Scientist: The target is a Fusarium BTB domain-containing protein: MQKAQKAGQFTDFALLCKGKKIPVHEIIICAQSKVFNAACTSDFKVTRSGVYDLREYPLELVEMMADYFYVGHYDNPIRVASKLSLSMHSSMLALADKYDIQGLIRQAIDLYIRRLKHKKATKRLID

The starting binder is this nanobody: DVQLVESGGGLVQPGGSLRLSCAASGDSPIFNAMGWYRQAPGKQRELVATITSYGNTFYADSVKGRFTISRDNAKNTVYLQMNSLRPEDTAVYYCNALRYRGARYVPDYWGQGTLVTVSS

Computed backbone of the complex, before any changes:
């Protein structure tokens, strides 16, 4: 499904962020978020436009959320060339909480804790 | 300027209860998550419980069923009700708060800690 998503194949919905339209499949997104589900099934303008505006978030964060929807994790070695910071995990937690993406909230908390423990262990080893 | 002030620690017998509070002071926003971590002597700091601004809760396995986290968003305060306390719960308990401010980096906020001692 992610290959089809990246190619824009059979997509019927989009996430709009910083002027970029990220094509997605409604059934993938709305099955995992009650907030997006409500937006997809309502009579509001979002339903008729097929676009959900996420301009308040950085593009990288929205792309990582899309990765989660399609492959089940956002901390992907292929995507992430640089180490994700504590603030990136807390930012993902805030995004996932707002859109009620339960599995993503749990993953963000777990990765935050793992990063916190690694930061302490690295400091002790260096000293 | 955000300060997190913990209270409610103390000495308690096994099987007893304590209620911890952590209040944010100053011009504090509503945090995206608040929680409790603990550190026993010679051990790494570990998660106890986290609660998000939308009310989602997460607990360490070692405290599930015994500890309850709650928050009052109007007071920007998080609470930890600790029941059926055990000697292994003895630790310094730290309040933690997280905030997302759009694209900006937002550091974590930590309190100074409150000591909980569970001993006969």

Where does it sit?

Colleague: On a helical face. CDR2 surrounds target D97, while CDR3 and the framework cover a largely hydrophobic area including target Y112, I113 and L116. Numbering is sequential along each chain, not an antibody scheme. All structures and binding outcomes here are computational estimates, and none has been measured.

Scientist: Binder N56 hydrogen-bonds to target D97 and Q102; Y100 rests against target Y57, P58, S91 and A94. N56K with Y100R would impair recognition. True?

Colleague: True, predicted recognition falls sharply, and no reliable pose emerges. Lysine may fail to replace asparagine's hydrogen bonds, but either mutation could be responsible.

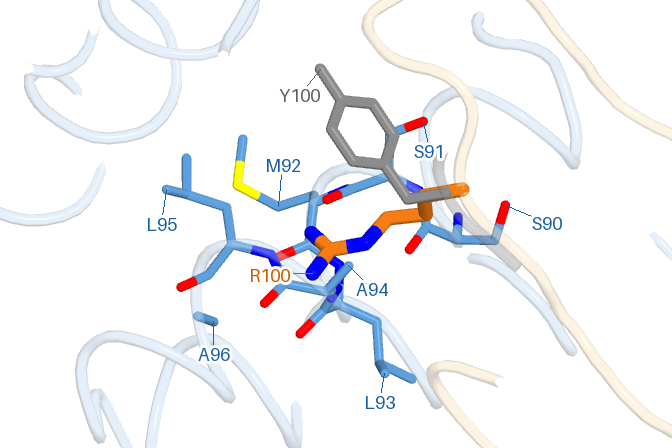
Y100R near target S90 through A96, with the old side chain gray, the new orange and the target blue. Dashes in these pictures mark polar contacts in a single prediction; the text goes by what most predictions agree on, which may be fewer bonds.

Scientist: Can I order N96L with D108I without losing binding? Binder N96 grazes target Y112, and D108 hydrogen-bonds to it.

Colleague: No, expect much weaker binding. The nanobody has no dependable placement. Isoleucine cannot keep that hydrogen bond, though this alone need not explain the drop.

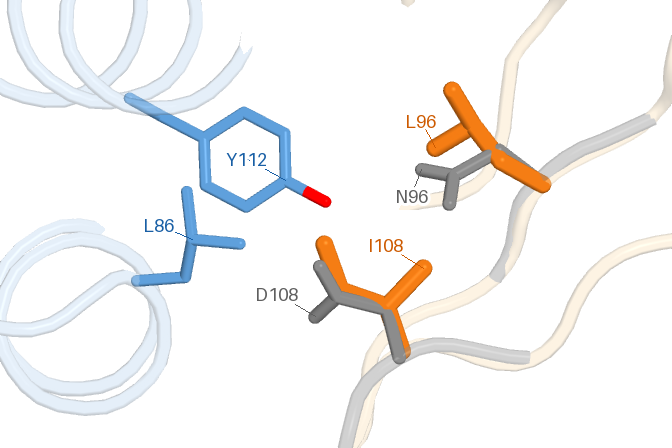
D108I and N96L beside target L86 and Y112.

Scientist: Give me a call on T50V with L98I: keep, cut, or indifferent? T50 brushes target I109; L98 contacts target S90 and Y112.

Colleague: Keep; predicted binding improves, making this the running best. V50 packs against target I109, and I98 against target S90. Swapping a hydroxyl for a methyl plausibly suits the nonpolar I109, though neither mutation is isolated.

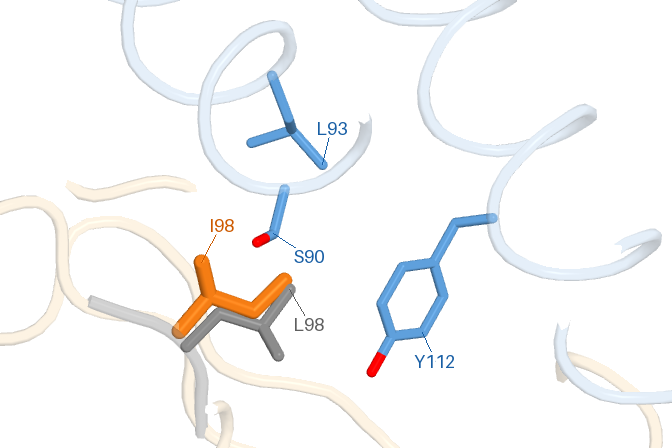
L98I among target S90, L93 and Y112.

Scientist: Binder R99 has no stable contact, and D108 now hydrogen-bonds to target S90 and Y112. R99Y with D108G would impair recognition. True?

Colleague: Not true; modelled recognition improves, and both carry forward. Y99 skims target S90, and G108 skims target Y112, L116 and R124. Such light contacts explain little; perhaps shedding charges beside a hydrophobic surface helps.

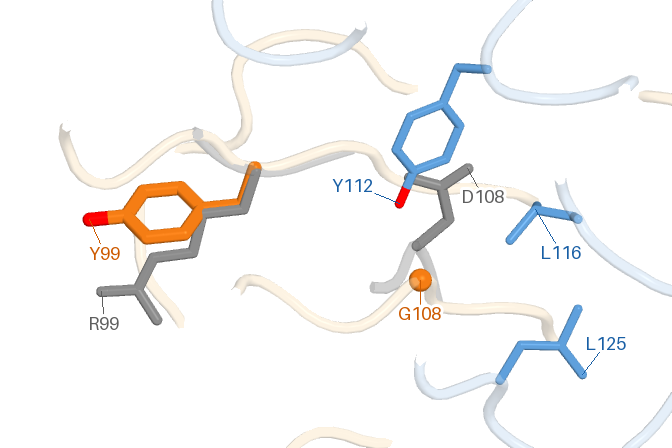
D108G and R99Y with target Y112, L116 and L125.

Scientist: Is T52V with G108F safe to order? T52 hydrogen-bonds to target D97, and G108 has only those light contacts.

Colleague: No, predicted binding plunges, with no trustworthy pose. Valine lacks the hydroxyl that bonds to target D97, and phenylalanine may add crowding.

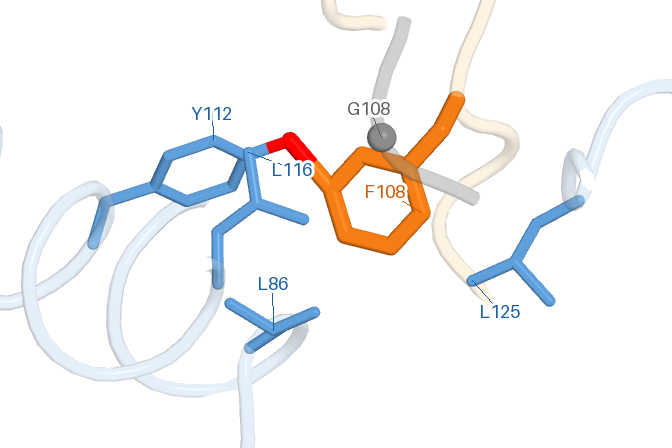
G108F near target L86, Y112, L116 and L125.

Scientist: Keep or cut Y100G? That CDR3 tyrosine now leans on target S90 and S91.

Colleague: Keep; computed binding improves, giving a new running best. G100 hardly reaches target S90, but binder N32 gains hydrogen bonds to that serine's side chain and backbone, and binder Y99's backbone bonds to it too. Removing the ring probably lets these neighbours settle closer.

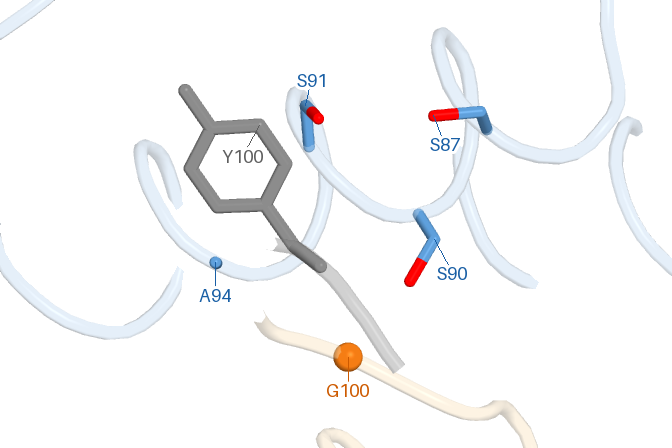
Y100G beside target S87, S90, S91 and A94.

Scientist: Binder Y105 lies against target L86 and R124, and V106 against target L125. Y105S with V106D would hurt recognition. True?

Colleague: Not true; predicted recognition stays steady, and the running best stands. S105 only brushes target K119, and D106 target Y112, suggesting the old packing is dispensable.

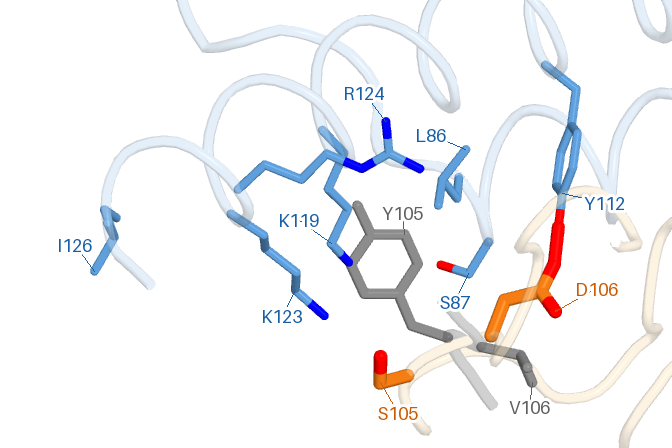
V106D and Y105S near target L86, Y112, K119 and R124.

Scientist: Can I safely order G102S with V106D? Binder G102 has no lasting contact; V106 touches target L125.

Colleague: Yes, binding is expected to hold, though neither is adopted. S102 stays unengaged, while D106 forms a salt bridge with target K123. That bridge may merely offset the lost packing.

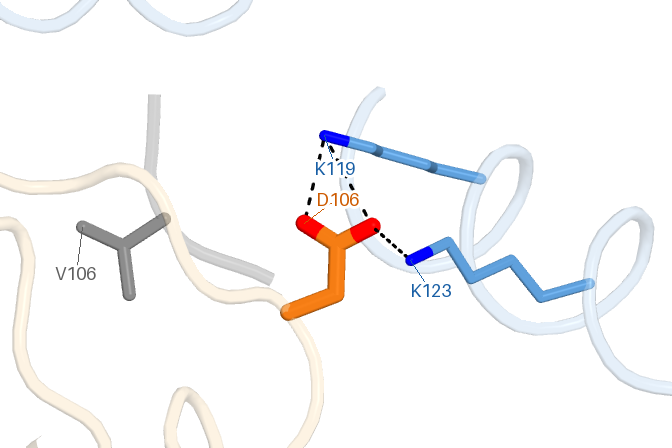
V106D with target K119 and K123.

Scientist: Your call on N56M with G108W? N56 bonds to target D97 and Q102, and G108 grazes target L116.

Colleague: Cut; predicted binding is far worse, in a different pose. M56 contacts target Q102, I105 and R106, and W108 meets target S90 and Y112. The lost hydrogen bonds, the tryptophan's bulk, or both may displace the nanobody.

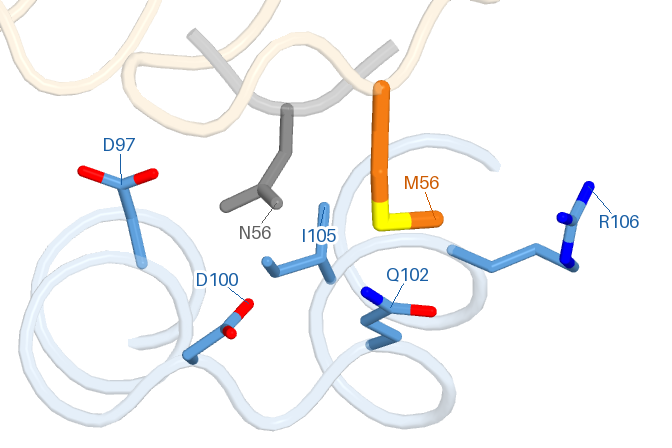
N56M among target D97, Q102, I105 and R106.

Scientist: Binder Y54 covers target D97 and K98, its backbone bonding to D97; Y105 contacts target L86 and R124. Y54V with Y105F would impair recognition. True?

Colleague: True, modelled recognition weakens. The pose shifts, V54 scarcely reaches target D97, and F105 moves onto target P58, L61, S87, M88 and S91. The ring at 54 may help seat CDR2.

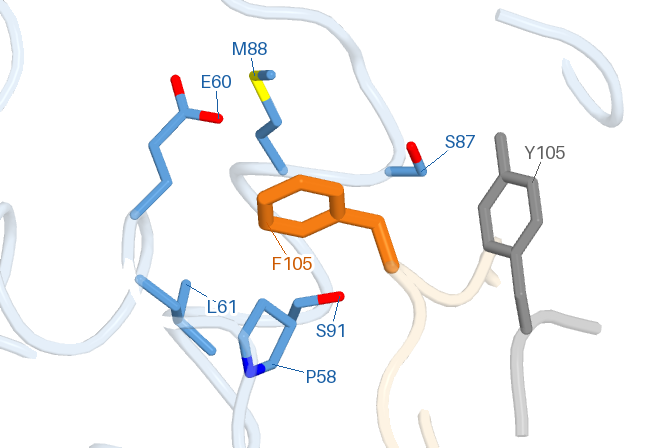
Y105F near target P58, L61, S87, M88 and S91.

Scientist: Can I order V106D alone, giving up valine's contact with target L125?

Colleague: Yes, predicted binding is about the same, so the running best keeps valine. D106 rests against target L86. This position seems able to trade partners cheaply.

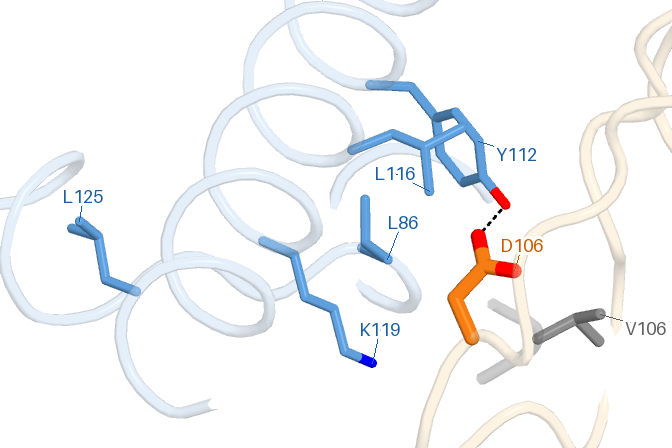
V106D beside target L86, Y112 and L125.

Scientist: Keep or cut T52S with I98L? T52 bonds to and packs against target D97; I98 now nestles among target S90, L93, I109 and Y112.

Colleague: Cut; computed binding drops steeply, leaving no credible pose. Both swaps look conservative, but each removes a beta branch, so shape may matter. Leucine was compatible with the starting pose, which casts some suspicion on T52S without isolating it.

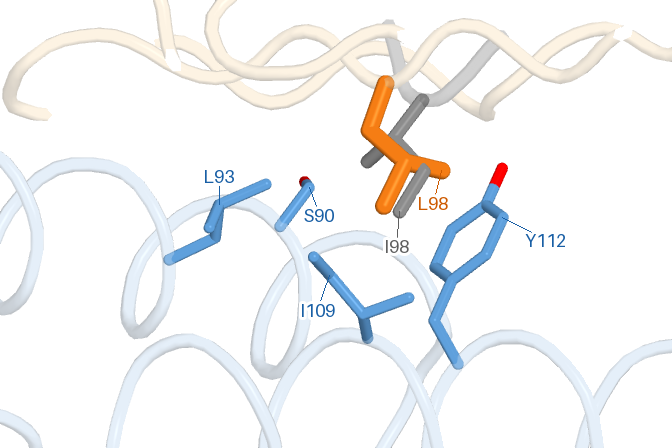
I98L among target S90, L93, I109 and Y112.

Scientist: Binder F58 lies across target Q102, I105 and R106, and Y59 brushes R106. F58W with Y59P would impair recognition. True?

Colleague: True, and severely in the prediction. W58 hydrogen-bonds to target Q102 and contacts target I105 and I109, P59 loses touch, and binder D1 gains a salt bridge to target R124. Those contacts don't explain the loss; proline may distort the strand.

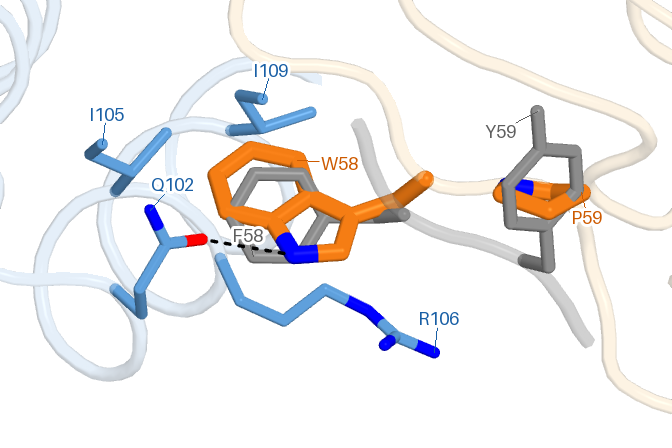
F58W and Y59P near target Q102, I105, R106 and I109.

Scientist: Could I order F58E with Y105R without worry? F58 covers that same patch, and Y105 touches target L86 and R124.

Colleague: No, binding is predicted to drop. E58 keeps only target R106, and R105 finds no steady partner. Glutamate probably cannot replace the ring's broad packing, even beside an arginine.

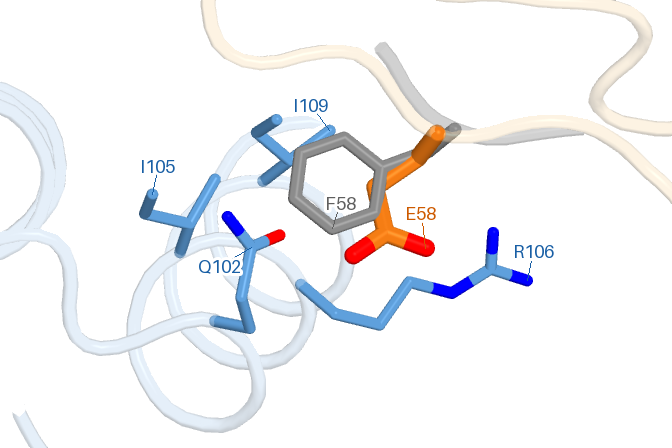
F58E beside target Q102, I105, R106 and I109.

Scientist: What's the call on I98W with Y105F? I98 contacts target S90, L93, I109 and Y112; Y105 contacts target L86 and R124.

Colleague: Cut; modelled binding is much worse. In a shifted pose, W98 retains only target L93 and Y112, and F105 meets target L86 and S87. Binder N32 loses its hold on target S90 and L93. Tryptophan is probably too large here.

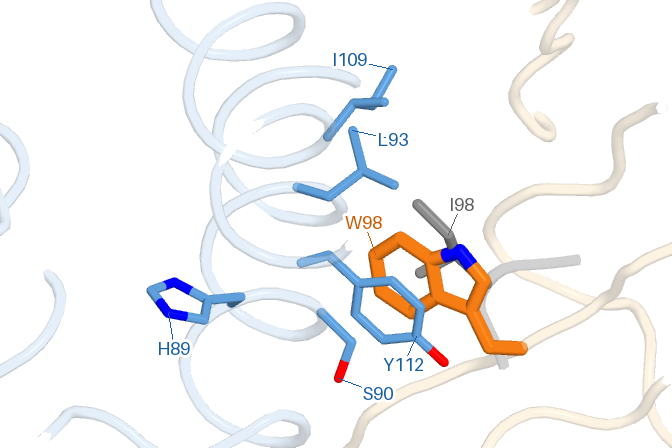
I98W among target S90, L93, I109 and Y112.

Scientist: Binder S53's backbone bonds to target D97, and F58 spans target Q102, I105 and R106. S53H with F58K would impair recognition. True?

Colleague: True, predicted recognition suffers greatly. H53 keeps the backbone bond, while K58 touches target I109 and forms a salt bridge with target D110 as the pose shifts. A charge pair seems a poor substitute for the ring, though histidine may contribute.

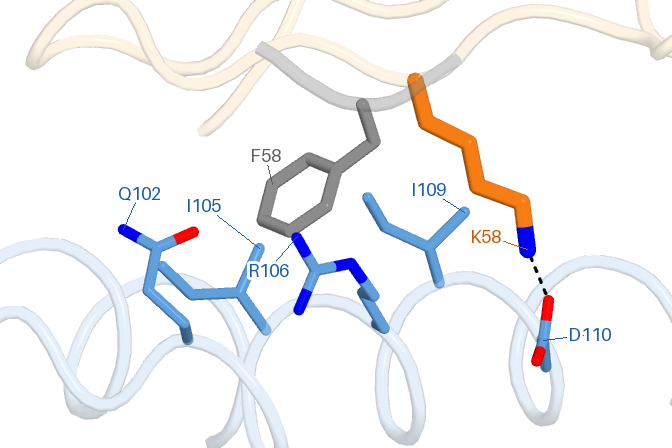
F58K near target Q102, I105, R106, I109 and D110.

Scientist: Can I order Y105H with G108I without losing binding? Y105 rests on target L86 and R124; G108 skims target L116.

Colleague: Yes, expect little change; the running best stays. H105 contacts target L86 and S87 and hydrogen-bonds to target Y112, while I108 grazes target Y112 and L116. Binder Y99 loses its backbone bond to target S90, so gains and losses may cancel.

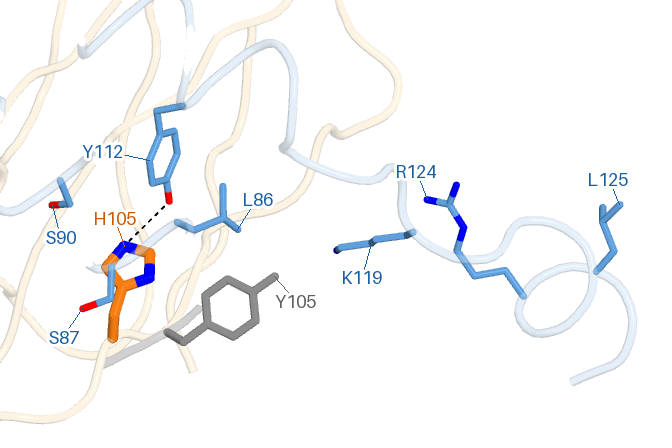
Y105H beside target L86, S87, Y112 and R124.

Scientist: Keep, cut, or indifferent on A103S? That CDR3 alanine just brushes target S87.

Colleague: Indifferent; predicted binding is flat, and alanine stays. S103 only grazes target L125, probably too peripheral to matter.

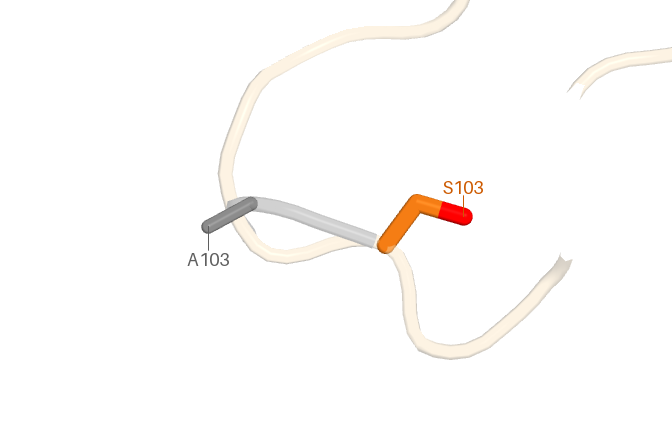
A103S, with no target residue close enough to draw.

Scientist: Which design comes out best overall?

Colleague: The one carrying T50V, L98I, R99Y, Y100G and D108G, with a confident modelled interface and far better predicted binding than the start: DVQLVESGGGLVQPGGSLRLSCAASGDSPIFNAMGWYRQAPGKQRELVAVITSYGNTFYADSVKGRFTISRDNAKNTVYLQMNSLRPEDTAVYYCNAIYGRGARYVPGYWGQGTLVTVSS

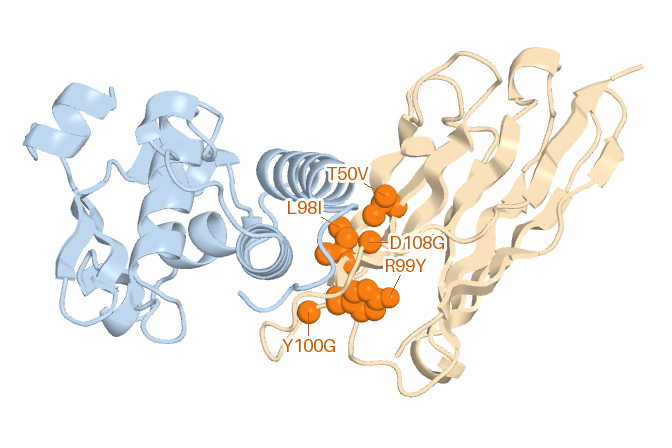
The final complex, target pale blue and binder pale orange, with side chains that differ from the start as orange spheres.

Scientist: So what does this target want from a binder?

Colleague: The predictions favor a polar grip on target D97, using binder T52 and N56 side chains and the backbones of S53 and Y54. Alongside it, they favor aromatic binder residues at 54 and 58, compact hydrophobic V50 and I98 against target I109, and framework Y37 and W110 over target I113. Glycine at binder 100 appears to let N32 and Y99 bond to target S90.

Binder positions 102, 103, 105 and 106 look tolerant, and 108 accepts glycine or, in one pairing, isoleucine. The predictions argue against disturbing the grip on target D97, or giving the binder charge at 58, proline at 59 or large rings at 98 or 108. Those warnings come from paired mutations, so individual blame remains uncertain.